# Mutating a minibinder against Streptomyces EspC

The surface covered by this binder is mostly helical, with aliphatic side chains interspersed among polar and charged ones and a loop at its edge. It belongs to the Streptomyces excreted virulence factor EspC (type VII ESX diderm), possibly represented here by a single domain. All structures and reported effects came from computational prediction, and none was measured.

Target sequence: MNPEHRPDAAPQGRPPGYNAPNPLQDVAASAPATARYLADIQRVVRDTERHLATLADETSVHLRGTHLQGDRFWHAKNRARPVEKALRKVLRDAKNLAADLEAAAYSRHAFDENCANTVKERKEKELEKQRKKNPQQIPPMPAAPPGLHSKPESGYASPVSNIHDLRGRESA

Starting binder: SINPIAAALAAALSVLRALFNNKGYDPEKAKRELRELKEEVENSPDGSPDVVRLIERFIELVEAMAQ

Here is the predicted structure of the unmutated complex.
């Protein structure tokens, strides 16, 4: 009997105690999916930041104006300070988290672009090597029609043509 | 939504809003609810230490308000 399978190996209906793919495995495999996932979190964090920034201002005014019987002029300010400090810490941590989420999404996008560029550059180098070895295997450019030289155009060179329609084995 | 971390943060923010907007809201209940949300993130396979720390700051804020 396999311990990973536990006897109930439970059998059915649920993954065994194996390490099933992390629920985020599909997200991690895709840069757009990763960006959406991080953006969902960032949206809540920025909403938190916005509310806490407003709350911090209003709370400071309110607490610093809350005087108790027997207070001297500095007592309300001193009582407010732990709350003001806690609000600033939360606001700073939320701001930092939102920035880190954005940076992570950007970094994943940059990784994917780097990979794509590398593949493209290697493919172009391979094609260039093949071209140098076997020049006549490059599809020939269709012969330009000779007639273009017979139509001077005023003003702009003749454009024209049949332009560059290259030929012969052109496909698609 | 399928993003449980974003949902946990939104719930934590809702706890703070309830405490700030409702003078009868119990700070000990708020701390208990925040601790439960913190544990959900800690136990999540996709939990982030930064999210856990932010929820810990929410708990610290509730404690500072209760003094």
């Amino acid at each position: 009997m396999n311990p990973e399978h536990r006897p109930d190996a439970a059998p059915q209906g649920r993954p065994p105690g194996y390490n099933a793919p992390n629920p985020l495995q599909d997200v991690a495999a895709s840069a757009p999916a990763t960006a959406r996932y991080l953006a969902d979190i960032q949206r809540v964090v920025r909403d938190t930041e916005r509310h806490l920034a407003t709350l911090a201002d209003e709370t400071s005014v309110h607490l610093r104006g809350t005087h108790l019987q027997g207070d001297r002029f500095w007592h309300a300010k001193n009582r407010a300070r732990p709350v003001e400090k806690a609000l600033r810490k939360v606001l700073r941590d939320a701001k930092n988290l939102a920035a880190d989420l954005e940076a992570a999404a950007y970094s994943r996008h940059a990784f994917d672009e780097n990979c794509a560029n590398t593949v493209k550059e290697r493919k172009e180098k391979e094609l260039e090597k093949q071209r140098k070895k076997n020049p006549q295997q490059i599809p020939p450019m269709p012969a330009a029609p000779p007639g273009l030289h017979s139509k001077p155009e005023s003003g702009y060179a003749s454009p024209v043509s049949n332009i560059h329609d290259l030929r012969g084995r052109e496909s698609a | 939504s399928i993003n449980p971390i974003a949902a946990a943060l939104a719930a934590a923010l809702s706890v703070l809003r309830a405490l700030f907007n409702n003078k009868g809201y119990d700070p000990e209940k708020a701390k208990r609810e925040l601790r439960e949300l913190k544990e959900e993130v800690e136990n999540s396979p996709d939990g982030s230490p930064d999210v856990v720390r932010l929820i810990e700051r929410f708990i610290e804020l509730v404690e500072a308000m209760a003094q």

The 67-residue binder faced the target mainly with its first and third helices. Each trial was made on, and compared with, the best design so far, called the template.

## 1. L54E and L61Q

In the binder's third helix, Leu54 rested on target Asp93 and Ala94, and Leu61 on target Ala86 and Leu87. Predicted affinity fell when both became polar, and the variant could not be placed reliably. Lost hydrophobic packing, or repulsion between the new glutamate and target Asp93, may have been responsible.

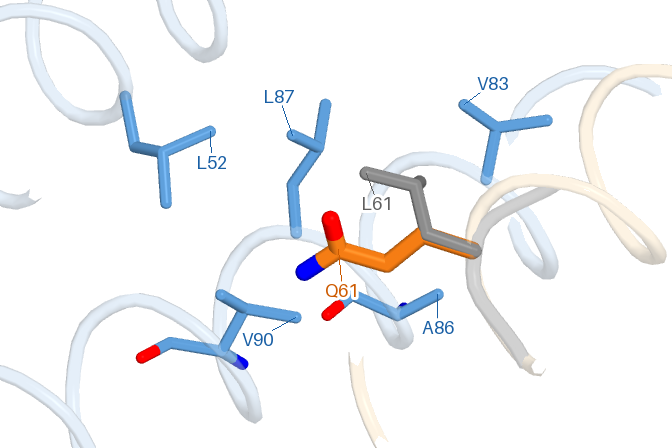
L61Q overlaid on the template's pose near target Ala86, Leu87 and Val90, with the old side chain gray, the new one orange and target residues blue. Throughout, dashed lines are the polar contacts of just the one model drawn; the text goes by what most predictions agree on, which may be fewer bonds.

## 2. N3P and F20R

Binder Asn3 hydrogen-bonded to target Tyr37 and touched Asp40, while Phe20, in the first helix, lay against target Leu55. The pair lowered predicted affinity and left the binding mode uncertain. Proline cannot reproduce asparagine's hydrogen bonds, and arginine is a poor partner for leucine, so either could have contributed.

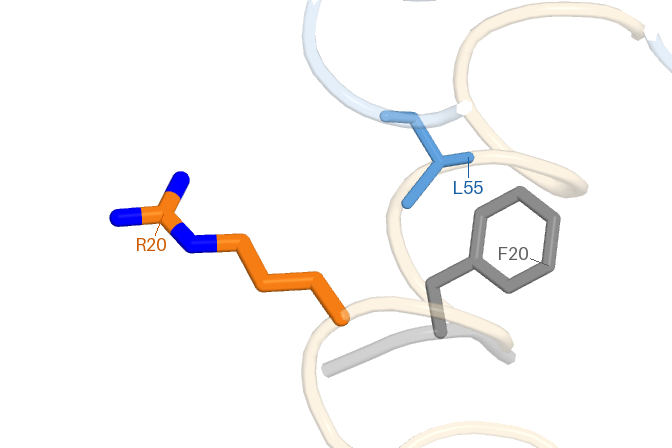
F20R overlaid on the template's pose beside target Leu55.

## 3. K23P and S48L

Neither Lys23 nor Ser48, both in binder loops, made steady contact with the target. Predicted affinity rose sharply, and this variant became the template. Pro23 stayed off the interface, while Leu48 grazed target Ile41 and Leu101. Added hydrophobic cover or a stiffer loop might have helped, but such light contacts hardly explain so large a gain.

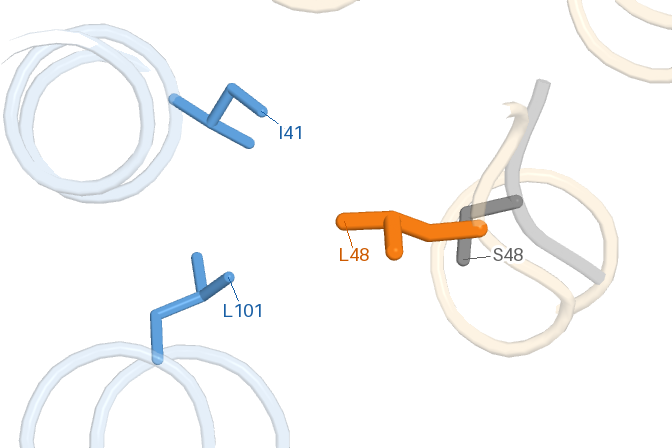
S48L with target Ile41 and Leu101.

## 4. L54W and L61F

Aromatic residues replaced binder Leu54, beside target Asp93 and Ala94, and Leu61, now on target Ala86, Leu87 and Val90. The result was a steep fall in predicted affinity. Trp54 spread onto target Val45, Thr48, Val90 and Leu97 and hydrogen-bonded to the Val90 backbone, while Phe61 traded Ala86 and Val90 for target Leu55. The rings may have disturbed the fit between helices despite the broader contact.

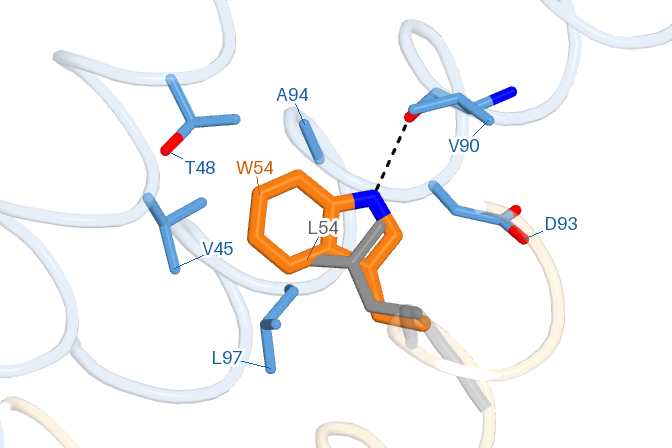
L54W among target Val45, Thr48, Val90, Asp93, Ala94 and Leu97.

## 5. M65V

Met65, near the end of the binder's third helix, leaned on target Val83. Predicted affinity held steady, and the template was kept. Valine reached the same residue, suggesting that a shorter hydrophobic side chain sufficed.

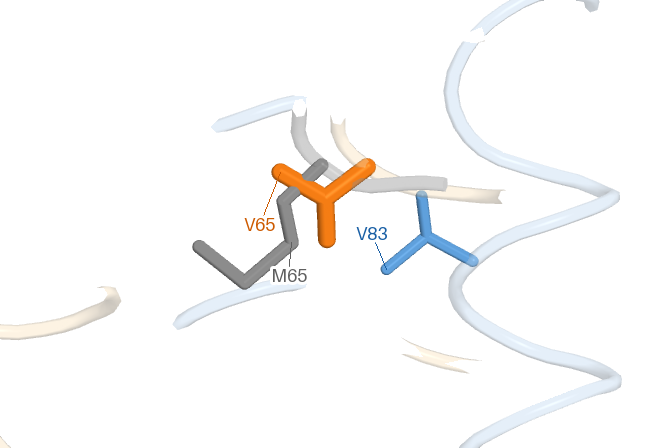
M65V beside target Val83.

## 6. L13F and L61Q

Leu13, in the binder's first helix, touched target Asp47 and Thr48, and Leu61 covered target Ala86, Leu87 and Val90. Mutating both cut predicted affinity severely, and no dependable pose emerged. Glutamine at 61 had now featured in two losses, consistent with a need for nonpolar packing there, although the bulk of Phe13 could also have mattered.

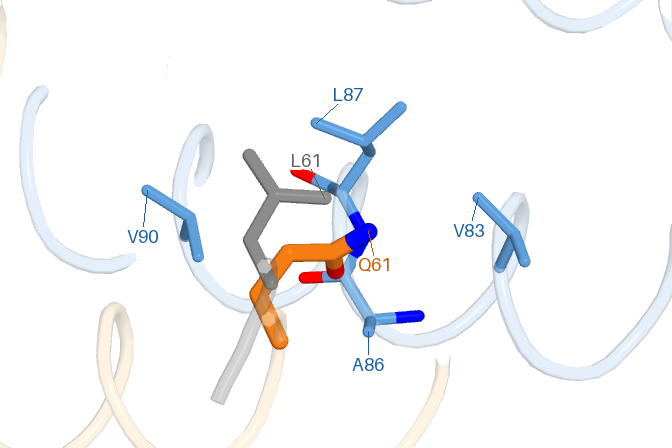
L61Q near target Val83, Ala86, Leu87 and Val90.

## 7. D50G

Asp50, in the binder's third helix, lay against target Leu97 and close to the like charge of target Asp100. With glycine, predicted affinity rose, and the mutation was carried forward. Gly50 only brushed Leu97, so relief of charge repulsion was the likeliest benefit.

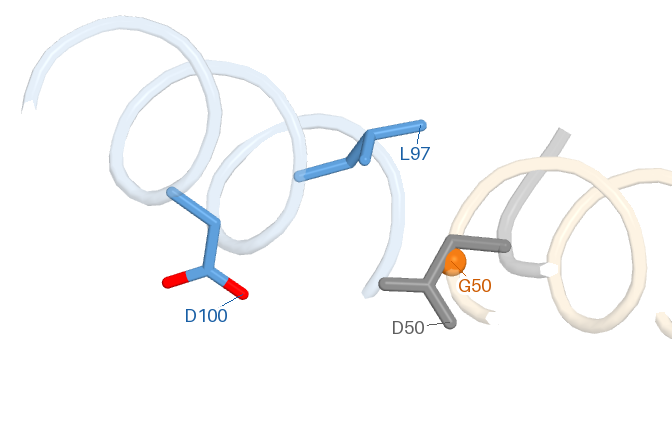
D50G with target Leu97 and Asp100.

## 8. L13H and D46G

Binder Leu13 now contacted target Thr48 and Leu52, while the loop residue Asp46 touched target Leu24 and hydrogen-bonded to Tyr37. A rise in predicted affinity brought both mutations into the template. His13 hydrogen-bonded to target Thr48 and His51, and Gly46 bonded to Tyr37 through its backbone. Binder Asn3 kept only its bond to that tyrosine's backbone. Better polar pairing or a freer loop could account for the gain.

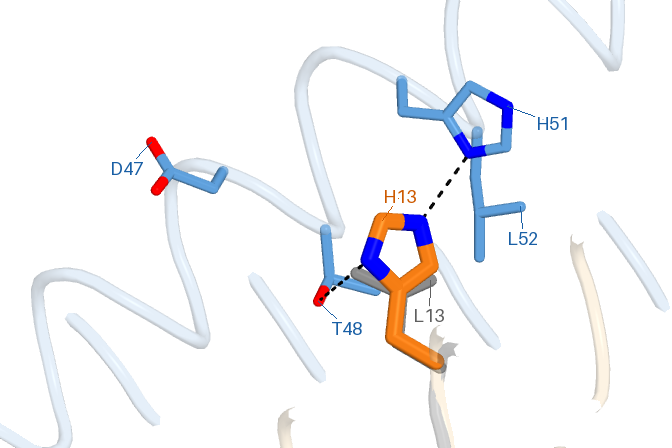
L13H among target Asp47, Thr48, His51 and Leu52.

## 9. N3I and A64L

Binder Asn3 sat against target Tyr37 and Asp40, and Ala64, in the third helix, met target Val83. Predicted affinity dropped markedly. Ile3 had no lasting contact, and although Leu64 added target Pro82, binder Leu61 slipped off target Val90. Loss of the asparagine's hydrogen bond and crowding at the far end were both plausible causes.

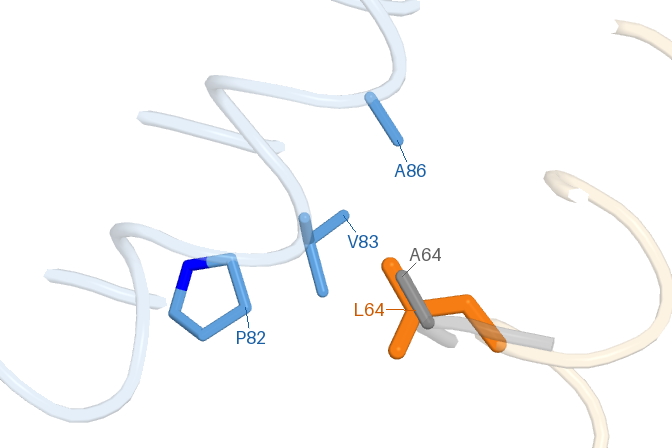
A64L beside target Pro82, Val83 and Ala86.

## 10. L9Q and L48Y

Leu9, in the binder's first helix, covered target Val44 and Val45, and Leu48 skimmed target Leu38, Ile41 and Leu101. These mutations brought a large fall in predicted affinity, with no trustworthy model of the complex. Glutamine may have been too polar for the valines, or tyrosine too large for the loop site.

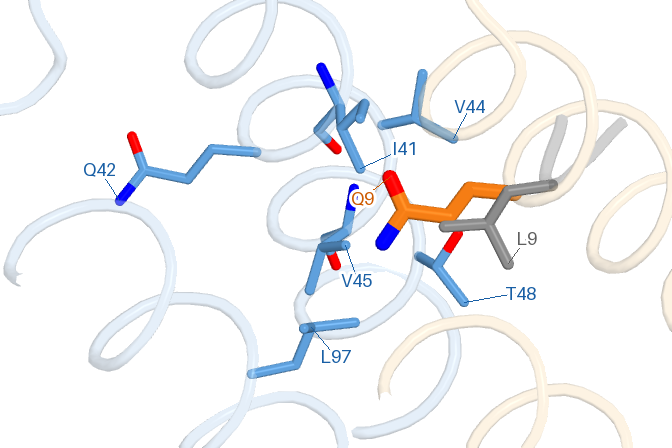
L9Q overlaid on the template's pose near target Ile41, Val44, Val45 and Thr48.

## 11. H13D and F20A

Binder His13 hydrogen-bonded to target Thr48 and His51, and Phe20 rested on target Leu55. Predicted affinity was essentially unchanged, so neither mutation was kept. Asp13 retained the bond to His51 and Ala20 still reached Leu55, suggesting that neither ring was essential.

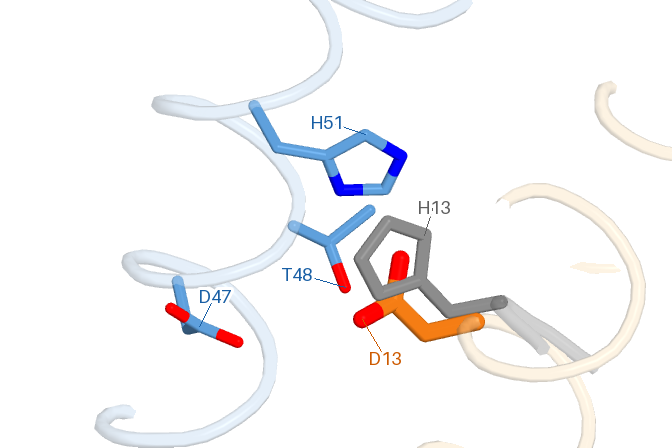
H13D with target Asp47, Thr48 and His51.

## 12. A6E and L54M

Ala6, in the binder's first helix, faced target Asp40 and Ile41, and Leu54 faced target Asp93 and Ala94. The template stayed, as predicted affinity scarcely moved. Glu6 added contact with target Val44 but brought its charge near Asp40, while Met54 left Asp93 for target Val45 and Leu97. Gains and costs may have cancelled.

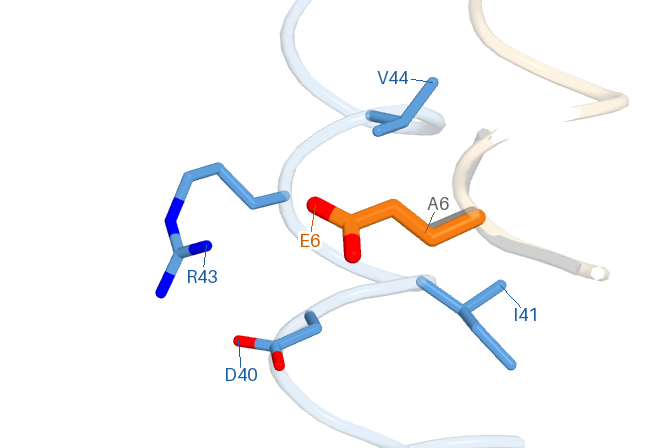
A6E among target Asp40, Ile41, Arg43 and Val44.

## 13. V51A

Val51, in the binder's third helix, only grazed target Ile41 and Leu97. Shortening it left predicted affinity level and the template in place. Ala51 still brushed Leu97, and binder Leu48 settled onto both target residues, perhaps offsetting binder Leu9's lost contact with target Val44 and Val45.

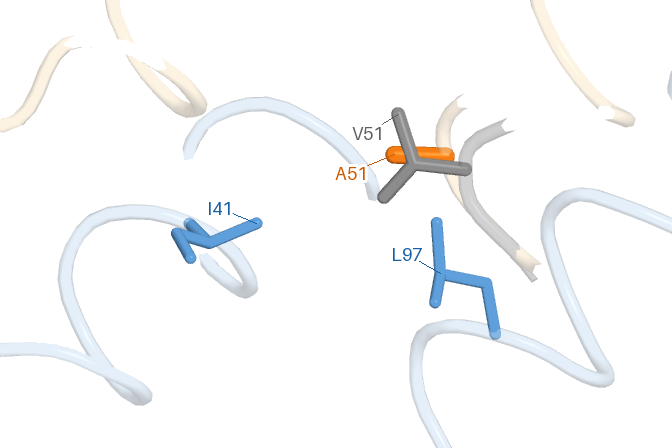
V51A with target Ile41 and Leu97.

## 14. P45R and L48I

In the binder's loop, Pro45 lay lightly against target Pro23 and Leu24, and Leu48 against target Leu38, Ile41 and Leu101. No appreciable change in predicted affinity followed, and the pair was set aside. Arg45 skimmed target Asn22 and Leu24, while Ile48 kept the leucine's partners, as might be expected of so similar a side chain.

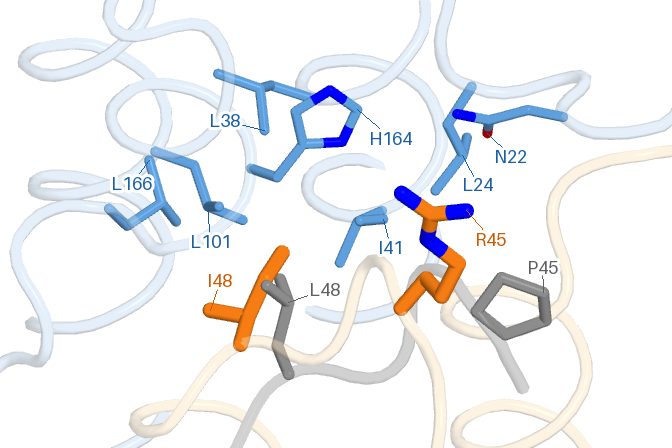
L48I and P45R with target Asn22, Leu24, Leu38, Ile41 and Leu101.

## 15. A8L and H13D

Ala8, in the binder's first helix, had no consistent target partner, whereas His13 bonded to target Thr48 and His51. The variant matched the template in predicted affinity without replacing it. Leu8 stayed clear of the target and Asp13 made both hydrogen bonds, again suggesting that aspartate could stand in for histidine.

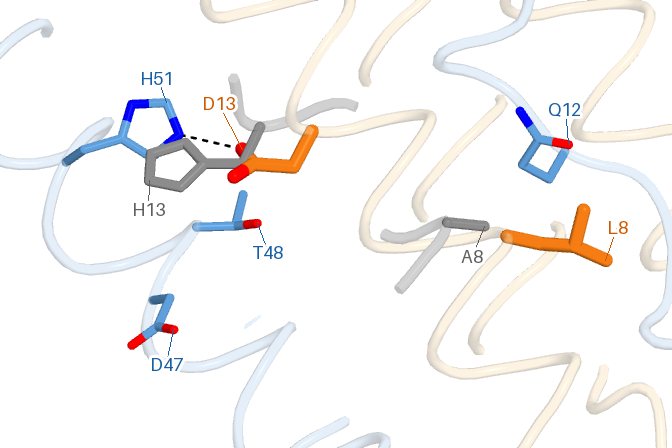
H13D and A8L with target Gln12, Asp47, Thr48 and His51.

## 16. H13S and R53Y

Binder His13, paired with target Thr48 and His51, was mutated together with third-helix Arg53, which only just reached target Asp93. Predicted affinity remained about the same, and the template was retained. Ser13 bonded to Thr48 alone and Tyr53 made no steady contact, so the bond to His51 appeared dispensable.

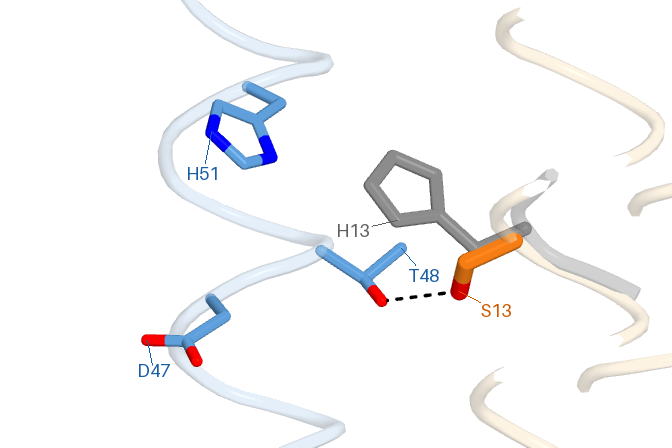
H13S with target Asp47, Thr48 and His51.

## What the target favored

The best design came from trial 8 and carried L13H, K23P, D46G, S48L and D50G. Its interface was modelled with confidence, and its predicted affinity was far above the starting binder's.

Final binder: SINPIAAALAAAHSVLRALFNNPGYDPEKAKRELRELKEEVENSPGGLPGVVRLIERFIELVEAMAQ

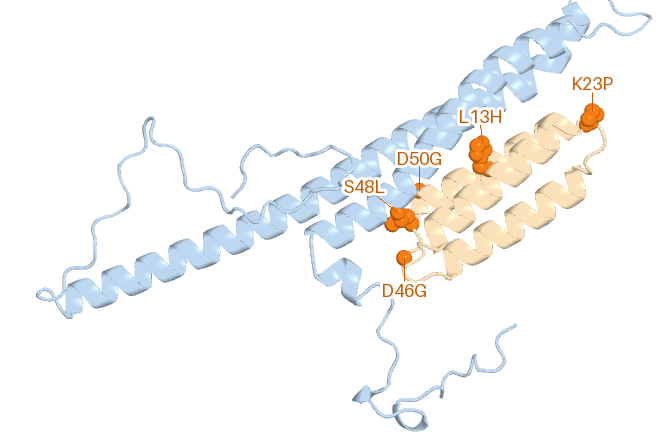
The final complex, with the target pale blue, the binder pale orange and side chains that differ from the start as orange spheres.

The predictions favored medium-sized aliphatic side chains at the centre of the interface: binder Leu9 on target Val44 and Val45, Leu61 on target Ala86, Leu87 and Val90, and leucine or methionine at 54 by target Ala94. Binder Phe58, on target Thr48 and Val90, and Arg57, salt-bridged to target Asp93, also contributed contacts but were never varied.

Around this core, the models favored Asn3 against target Tyr37, a glycine backbone at 46 bonded to the same tyrosine, leucine or isoleucine at 48 near target Ile41 and Leu101, and a polar residue at 13 able to hydrogen-bond to target Thr48 or His51. Binder positions 20, 51 and 65 tolerated smaller nonpolar residues.

The clearest feature to avoid was an acidic side chain at binder position 50, near target Asp100. Predicted affinity also fell in variants with polar residues at 9, 54 or 61, aromatic rings at 48, 54 or 61, or no Asn3, although each of these changes came with a second mutation and none could be blamed alone.